The target is a phage Gp13 family protein from an unclassified Veillonella, possibly just one domain of it.

Target sequence: MQGTIIKRSGKANDKRLLGDLVELAKRLRTIDVIECMAMGADNATHGLLLSTACSAQWWIEYECIAGVESPIWAYGIGDEYHTGLGYCIWFLGSQRLQESKYCQRYFLEESKRIINEWQQQGSLWNCISKDNKASIRWLRWLGATFIEGVNLPEGFLLFTLPKKGSE

Starting minibinder: MTLFFLLRWAERPKDAGNDKARRLLKELRRLYKKLIKLLEDDDDDDTDDDEIEETYTEIREAAKKMRKFFNDFLGRPIRERR

The two are predicted to dock like this:
């Protein structure tokens, strides 16, 4: 049977949450690990911890099955507005996204809501490997624009999502 | 996808600005490794909690300094006007 999804907000002084990030890093999708290392991390753990350290806000979510909480992904939004691009958003997901239809549906519904909320504050951006086909489909479904050839490692695209405003 | 752009720019020897970025990157690596050791320590008393918090705070401060060097590159490719 499917479990419950539990969401916790990131806190710098929360030893338990930081330990959960280390556990999540061991189970990241292969493409997420490749992206971390392409951007300069020594490994997925380094990339995940740096992503949280660079965030204004970040969250970790868990699948809770029979009282056991297992981290399934983490995500956040950067603390600086980059001229011409907006706020950098990030997401690193475990292999559970490839294994569970329930996690996939939950992710699609929640990510659309969260991204829409962030778009009210400004445009959003990040870089993504061309090989990360699932994430590119997700970003395209959200309405992202993709750009090549902008000071990126070979095989990467820059994407942007425009600010949505109340008029 | 991750939230940092530490790739080759910090390690390029030709760019005068990247010496400071390179030193910050080395400091971030040192701090991250220290944090991992503290988090993986099986000693369950609370004495490590203060050091974990201090180490993570140092990581945040170093990352903020690092991003100052990279923000201009990422926001400036279309702005090569200087």

All structures and binding changes here are computed predictions, not measurements.

Should F5V with E40L and Y56F be considered a gain-of-binding variant? No, it is predicted to lose binding relative to the starting design. In the binder's second helix, Phe56 still lies against the target's Ala12, Leu18 and Ala53, but lacks the hydrogen bonds Tyr56 makes to Thr52 and the Ala53 backbone. Val5, in the binder's N-terminal loop, keeps the target's Met39 and adds Trp125, while position 40 makes no lasting contact either way. The loss cannot be assigned to one substitution.

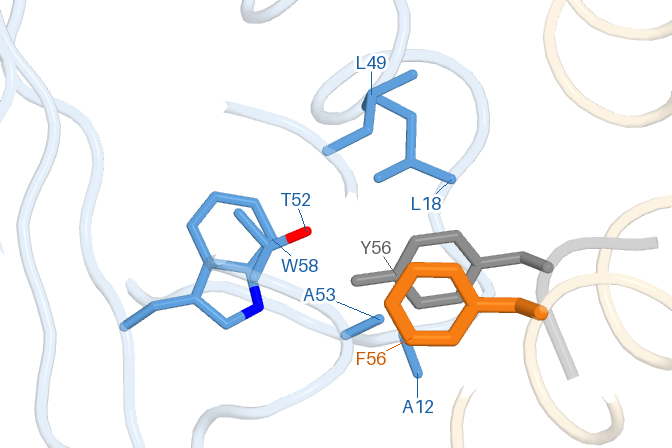
Y56F near the target's Ala12, Leu18, Thr52 and Ala53, with the old side chain gray, the new one orange and target residues blue. Here and below, any dashes link polar atoms that lie close in one sampled model; the text follows the consensus of the predictions, so the two can differ.

Is binding preserved when the starting design receives F5R and R67Y? No, predicted binding is reduced. Arg5 extends from the target's Met39 to Trp125 and Cys127, bringing a charge to a largely nonpolar patch, which may be costly. In the second helix, Tyr67 rests on the target's Glu80, giving up the arginine's contact with Cys54 and salt bridge to Asp79.

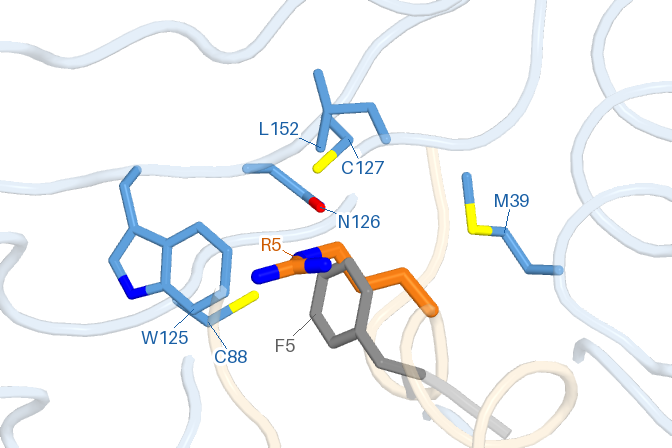
F5R near the target's Met39, Trp125 and Cys127.

Does the pair F4Y and R67A strengthen, weaken or preserve binding? It preserves it, by this prediction, and the starting design stays. In the N-terminal loop, Tyr4 keeps the target's Leu50 and exchanges Met39 for Cys54. Ala67 only grazes the target's Glu80 and His82, which suggests the salt bridge to Asp79 is dispensable, unless Tyr4 compensates.

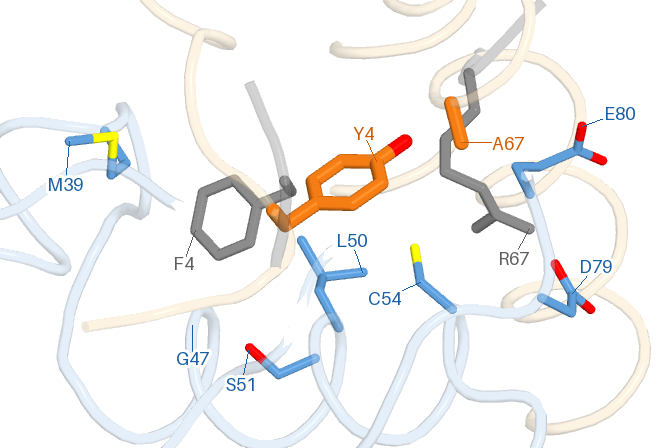
F4Y and R67A near the target's Met39, Leu50, Cys54, Asp79 and Glu80.

Would skipping Y56F with R67V mean missing a better binder? No, modelled binding declines. Phe56 again lacks the tyrosine's hydrogen bonds, and trades the target's Ala12 for Asn13. Val67 keeps the target's Cys54 but cannot pair with Asp79. Polar contacts disappear at both sites, though neither loss is tested alone.

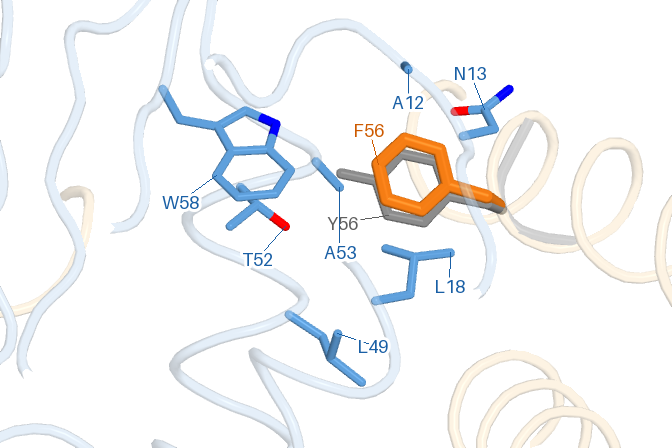
Y56F near the target's Asn13, Leu18, Thr52 and Ala53.

Do R29K and L39F, both in the first helix, make a gain-of-binding variant? No, the computed result is a loss. Lys29 retains the salt bridge to the target's Asp42 and also touches His46. Phe39 spreads from the target's Leu18 onto Gly19 and Val22. With the old contacts kept and others added, the contacts do not explain the decline.

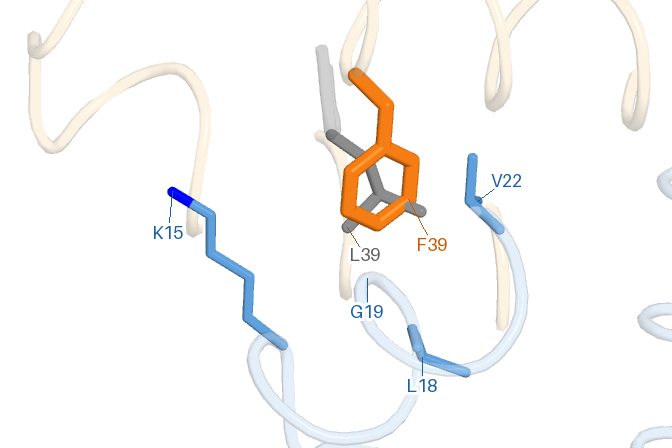
L39F near the target's Leu18, Gly19 and Val22.

Is binding preserved with M1E, R29W and R67H? No, it is predicted to fall sharply, and the variant cannot be placed on the target with confidence. In the starting design, Met1 nestles against the target's Asn126, Trp138 and Phe159, and its backbone hydrogen-bonds to Glu35 and Phe91. A charged glutamate plausibly suits this aromatic site poorly. However, the arginines that pair with the target's Asp42 and Asp79 are removed too, so the cause is uncertain.

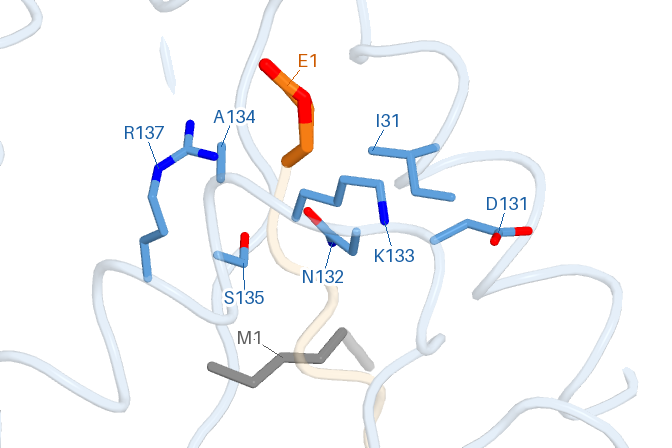
M1E, with the variant laid onto the earlier design's pose, near the target's Ile31, Asp131, Asn132 and Arg137.

What is the best estimate for L39P with E53D: stronger, weaker or preserved binding? Weaker, according to the prediction. Pro39 still touches the target's Leu18, and Asp53, in the second helix, still touches Asn13. The salt bridge to the target's Lys15 passes from the binder's Asp49 to Asp48. Proline cannot donate a backbone hydrogen bond, so it may disturb the first helix.

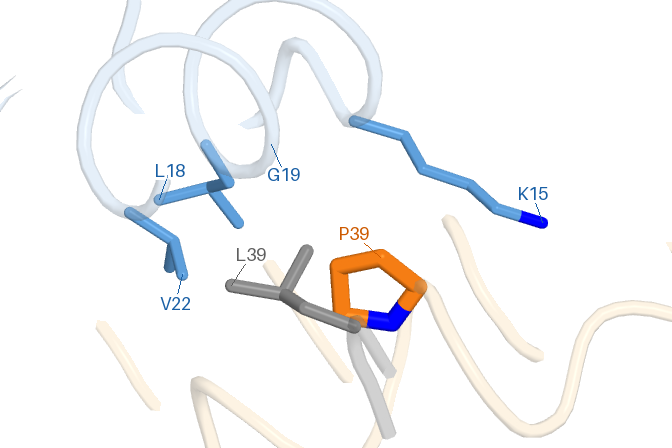
L39P near the target's Lys15 and Leu18.

Would leaving out F4N with Y56A mean missing a better binder? No, binding is expected to decline. Asn4 leaves the target's Met39 and Leu50 and touches only Gly47. Ala56 meets only the target's Asn13, abandoning Ala12, Leu18, Ala53 and the hydrogen bonds. Removing both rings probably leaves nonpolar target surface poorly covered.

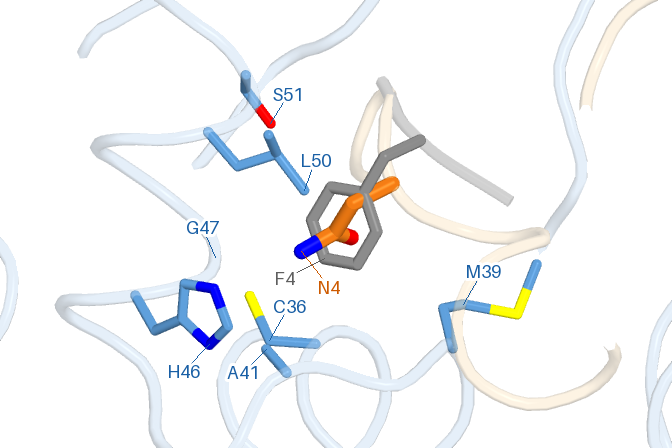
F4N near the target's Met39, Gly47 and Leu50.

Should Y32T with L39E count as a gain-of-binding variant? No, it loses predicted binding. In the first helix, Thr32 keeps the target's His46 and Leu49 but loses Thr45 and the hydrogen bond to Asn43. Glu39 puts a charge against the target's nonpolar Leu18, Gly19 and Val22. Either could hurt, and the binder's Asp49 also loses its salt bridge to the target's Lys15.

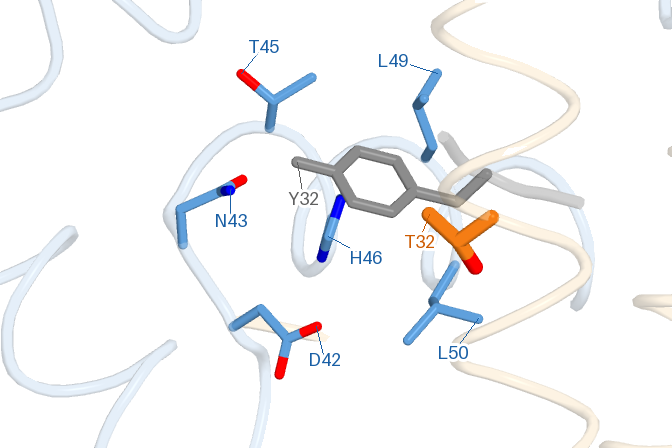
Y32T near the target's Asn43, Thr45, His46 and Leu49.

Does binding survive M1F and N71H? Yes, it is essentially preserved in the model, and the starting design remains the best design so far. Phe1 keeps the methionine's backbone hydrogen bonds and packing, and adds the target's Ile89, Trp90 and Ile128, so the site seems to accept another large nonpolar residue. In the second helix, His71 loses the hydrogen bond to the target's His82 and finds no stable replacement.

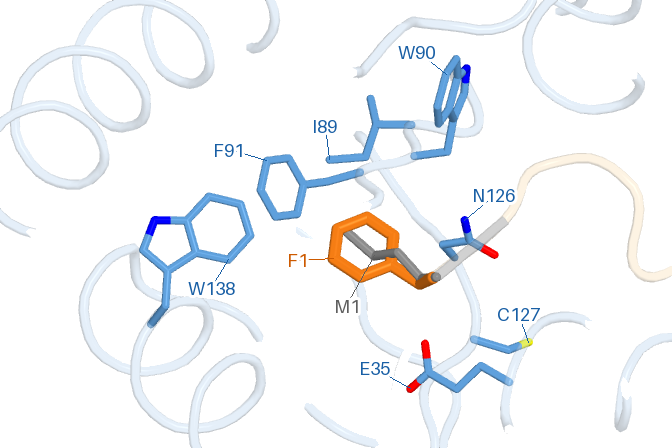
M1F near the target's Glu35, Trp90, Phe91, Asn126 and Trp138.

Do E53A, R67Y and L74H together strengthen, weaken or preserve binding? They preserve it, by this estimate, and are not carried forward. Ala53 still touches the target's Asn13, and Tyr67 lies on Glu80 and His82. His74, further along the second helix, loses the leucine's contact with the target's Trp125. New contacts, including the binder's Ile78 on the target's Leu158, may offset the losses.

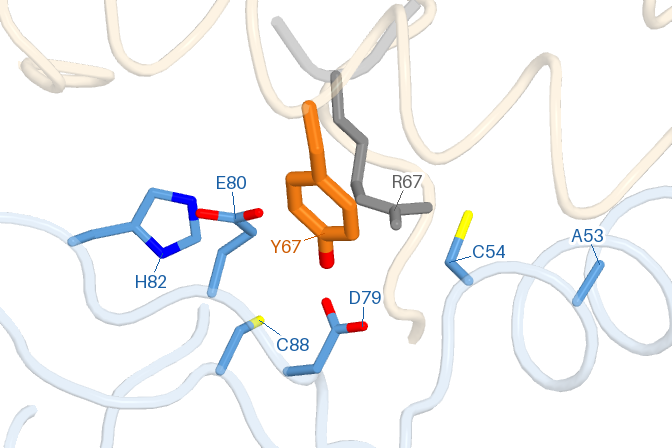
R67Y near the target's Asp79, Glu80 and His82.

Would skipping L3M with N71L and P77E mean missing a better binder? Yes, it is predicted to bind better, and it becomes the best design so far. In the N-terminal loop, Met3 keeps the leucine's contacts with the target's Ser51, Cys54, Cys88 and Trp90 and also reaches Gly78. Leu71 hydrogen-bonds to the target's His82 through its backbone and packs against both His82 and Trp125. Glu77 brushes the target's Val150 and Asn151, where proline made no lasting contact. Fuller nonpolar packing and a more regular second helix are plausible reasons, but the substitutions share the credit.

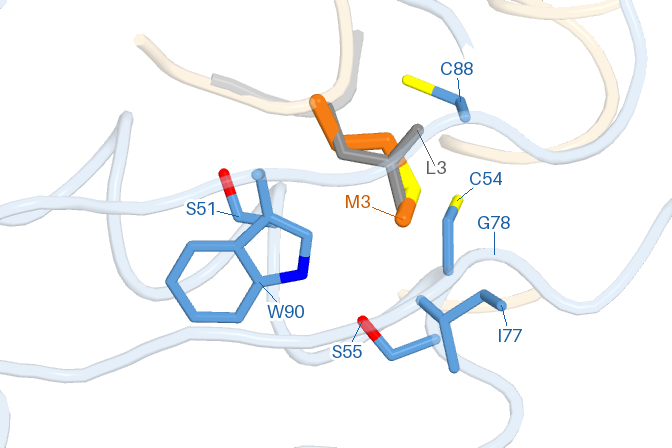
L3M near the target's Ser51, Cys54, Gly78, Cys88 and Trp90.

Is adding F5Y, L7F and F73Y to this design a gain-of-binding change? No, predicted binding is neutral, and the design stays as it is. Tyr5 adds a hydrogen bond to the target's Cys127 backbone, and Tyr73, in the second helix, adds hydrogen bonds to Asn151. Phe7, however, loses the leucine's backbone bond to the target's Met39 and its contact with Gly40. The binder also loses polar links to the target's Lys15 and Glu148, so gains and losses may cancel.

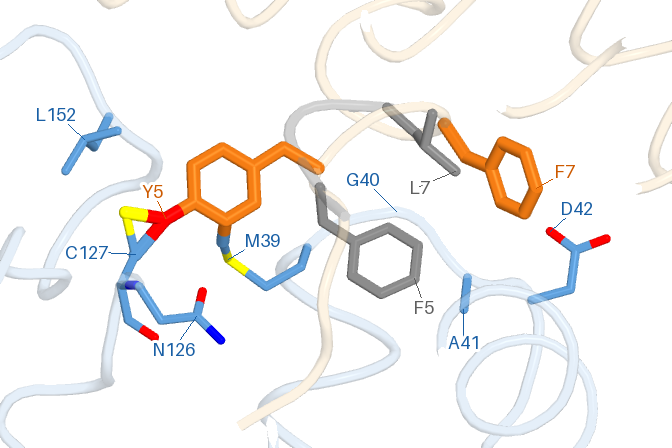
F5Y and L7F near the target's Met39, Gly40 and Cys127.

Is binding preserved with R8A and A63T? No, computed binding is reduced. In the N-terminal loop, Arg8 hydrogen-bonds to the target's Met37 backbone and lies over Ala38 and Gly40, whereas Ala8 contacts only Met39, partly through a backbone bond. Thr63 sits more firmly on the target's Cys54 than alanine does. The lost reach of arginine could explain the decline, as could threonine's poorer fit to a helix.

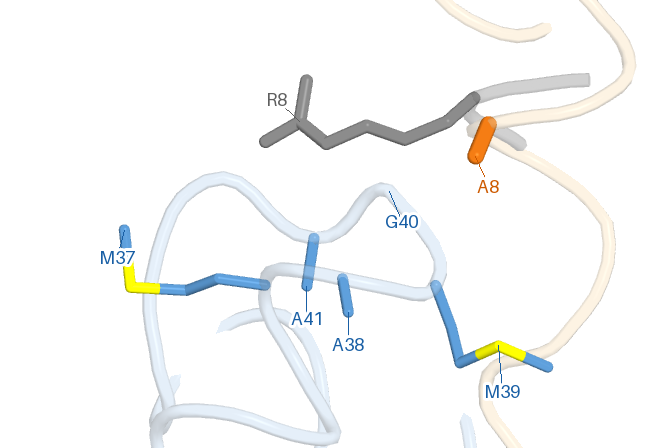
R8A near the target's Met37, Ala38, Met39 and Gly40.

Do K64M and R67F strengthen, weaken or preserve binding? They strengthen it, by this prediction, and both are carried forward. The binder's Lys64 and Arg67 give up salt bridges to the target's Asp79, and Arg67 also loses its bonds to Glu80 and the Cys54 backbone. Instead, Met64 rests on the target's Cys54 and Phe67 on Glu80, Cys88 and Trp125. Burying this surface may be worth more than charge pairs that compete with water. Tyrosine at 67 reaches neither Cys88 nor Trp125 in the earlier trials, so a ring alone may not suffice.

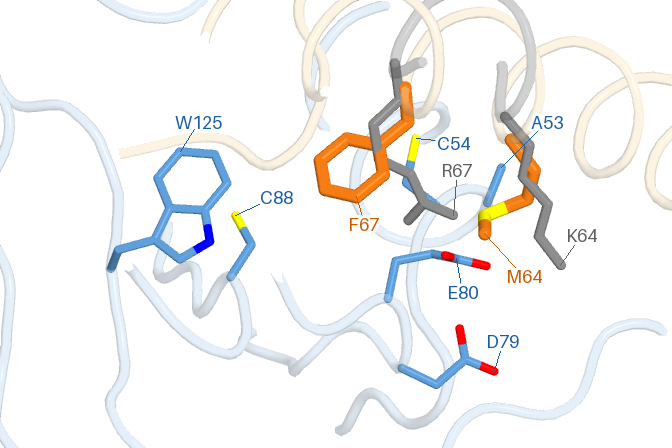
R67F and K64M near the target's Cys54, Asp79, Glu80, Cys88 and Trp125.

Would leaving out L6N with Y56F mean missing a better binder? Yes, modelled binding improves, making this the best design so far. Asn6 keeps the backbone bond to the target's Met39 and the contact with Gly40, but releases Leu50. Phe56 loses the tyrosine's hydrogen bonds while packing on the target's Ala12, Leu18, Thr52 and Ala53. The N-terminal loop also gains contacts: Met1 reaches the target's Ile128, and Thr2 touches Met39 and hydrogen-bonds to Ser51. Since Y56F also appears in two variants predicted to be weaker, its effect may depend on context, or the accompanying substitutions may decide the outcome.

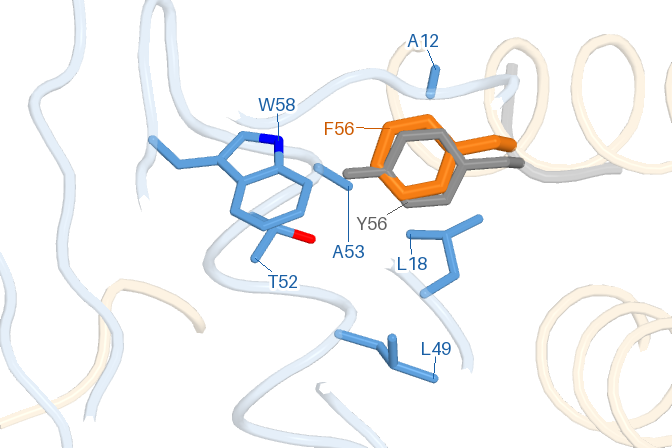
Y56F near the target's Ala12, Leu18, Thr52 and Ala53.

Should D41L with D49N and E77I be considered a gain-of-binding variant? No, it is predicted to lose binding by a large margin. Leu41, in the loop between the helices, loses the aspartate's backbone hydrogen bond to the target's Lys15, which position 49 only grazes before and after. Ile77 keeps the target's Val150 but loses the packing and hydrogen bond at Asn151. The binder's Met1 also shifts, losing its backbone bonds to the target's Glu35 and Phe91, although Thr2 takes over the one to Glu35. This disturbance at several sites may explain the size of the drop.

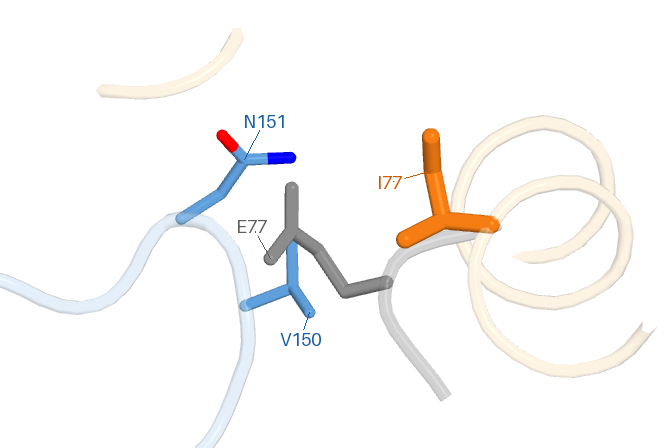
E77I near the target's Val150 and Asn151.

Is binding preserved with N6F and I78L? No, the prediction is reduced binding, and neither is kept. Phe6 moves to the target's Cys54, leaving Gly40 and the backbone bond to Met39. In the second helix, Leu78 keeps the target's Leu85 but no longer reaches Leu158. A displaced loop and the different branching of leucine could both contribute.

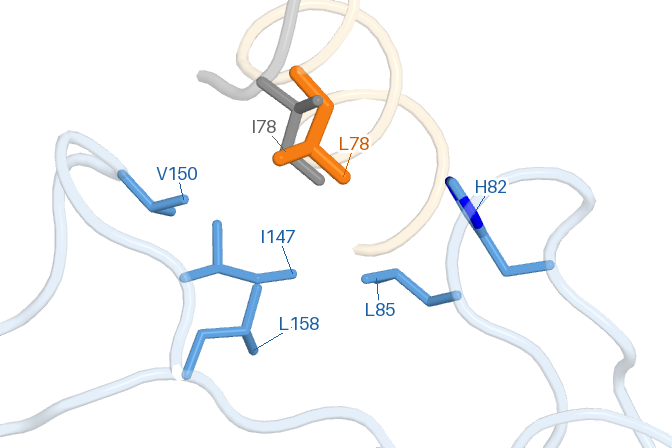
I78L near the target's Leu85 and Leu158.

The best design overall carries L3M, L6N, Y56F, K64M, R67F, N71L and P77E. It is predicted to bind far better than the starting design, with a confidently modelled interface.

Final sequence: MTMFFNLRWAERPKDAGNDKARRLLKELRRLYKKLIKLLEDDDDDDTDDDEIEETFTEIREAAMKMFKFFLDFLGREIRERR

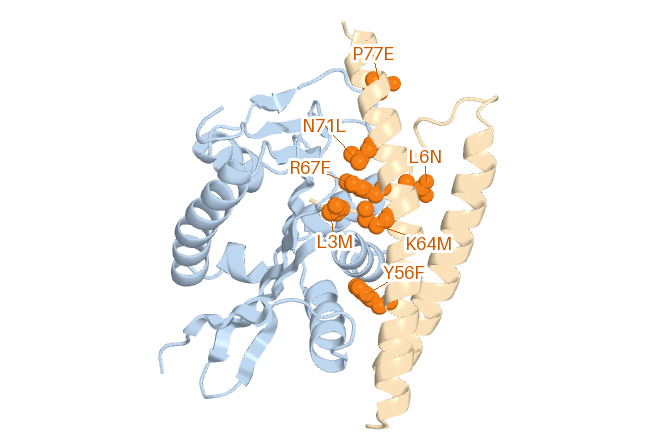
The final complex, with the target pale blue, the binder pale orange and the side chains that differ from the start as orange spheres.

For this target, the predictions favor an N-terminal loop held by backbone hydrogen bonds to the target's Glu35, Met39, Ser51, Phe91 and Asn126. That loop suits methionine or phenylalanine at position 1, methionine at 3 near the target's Trp90, and aromatic rings at 4 and 5. Asparagine fits at 6, and Arg8 is worth keeping.

In the binder's first helix, they favor Arg29 opposite the target's Asp42, Tyr32 by Asn43 and Leu39 on Leu18. The second helix does best with a ring at 56 against the target's Ala53, Met64 on Cys54, nonpolar Phe67 and Leu71 around Trp125, and Ile78 reaching Leu158. The binder's Asp41 and Glu77 supply hydrogen bonds at the edges, to the target's Lys15 and Asn151.

The predictions argue against charges at positions 1, 5 and 39, proline or phenylalanine at 39, shrinking the rings at 4, 32 and 56, and making 41 and 77 nonpolar. Salt bridges to the target's Asp79 appear expendable. Because every trial combines substitutions, each of these preferences remains an inference.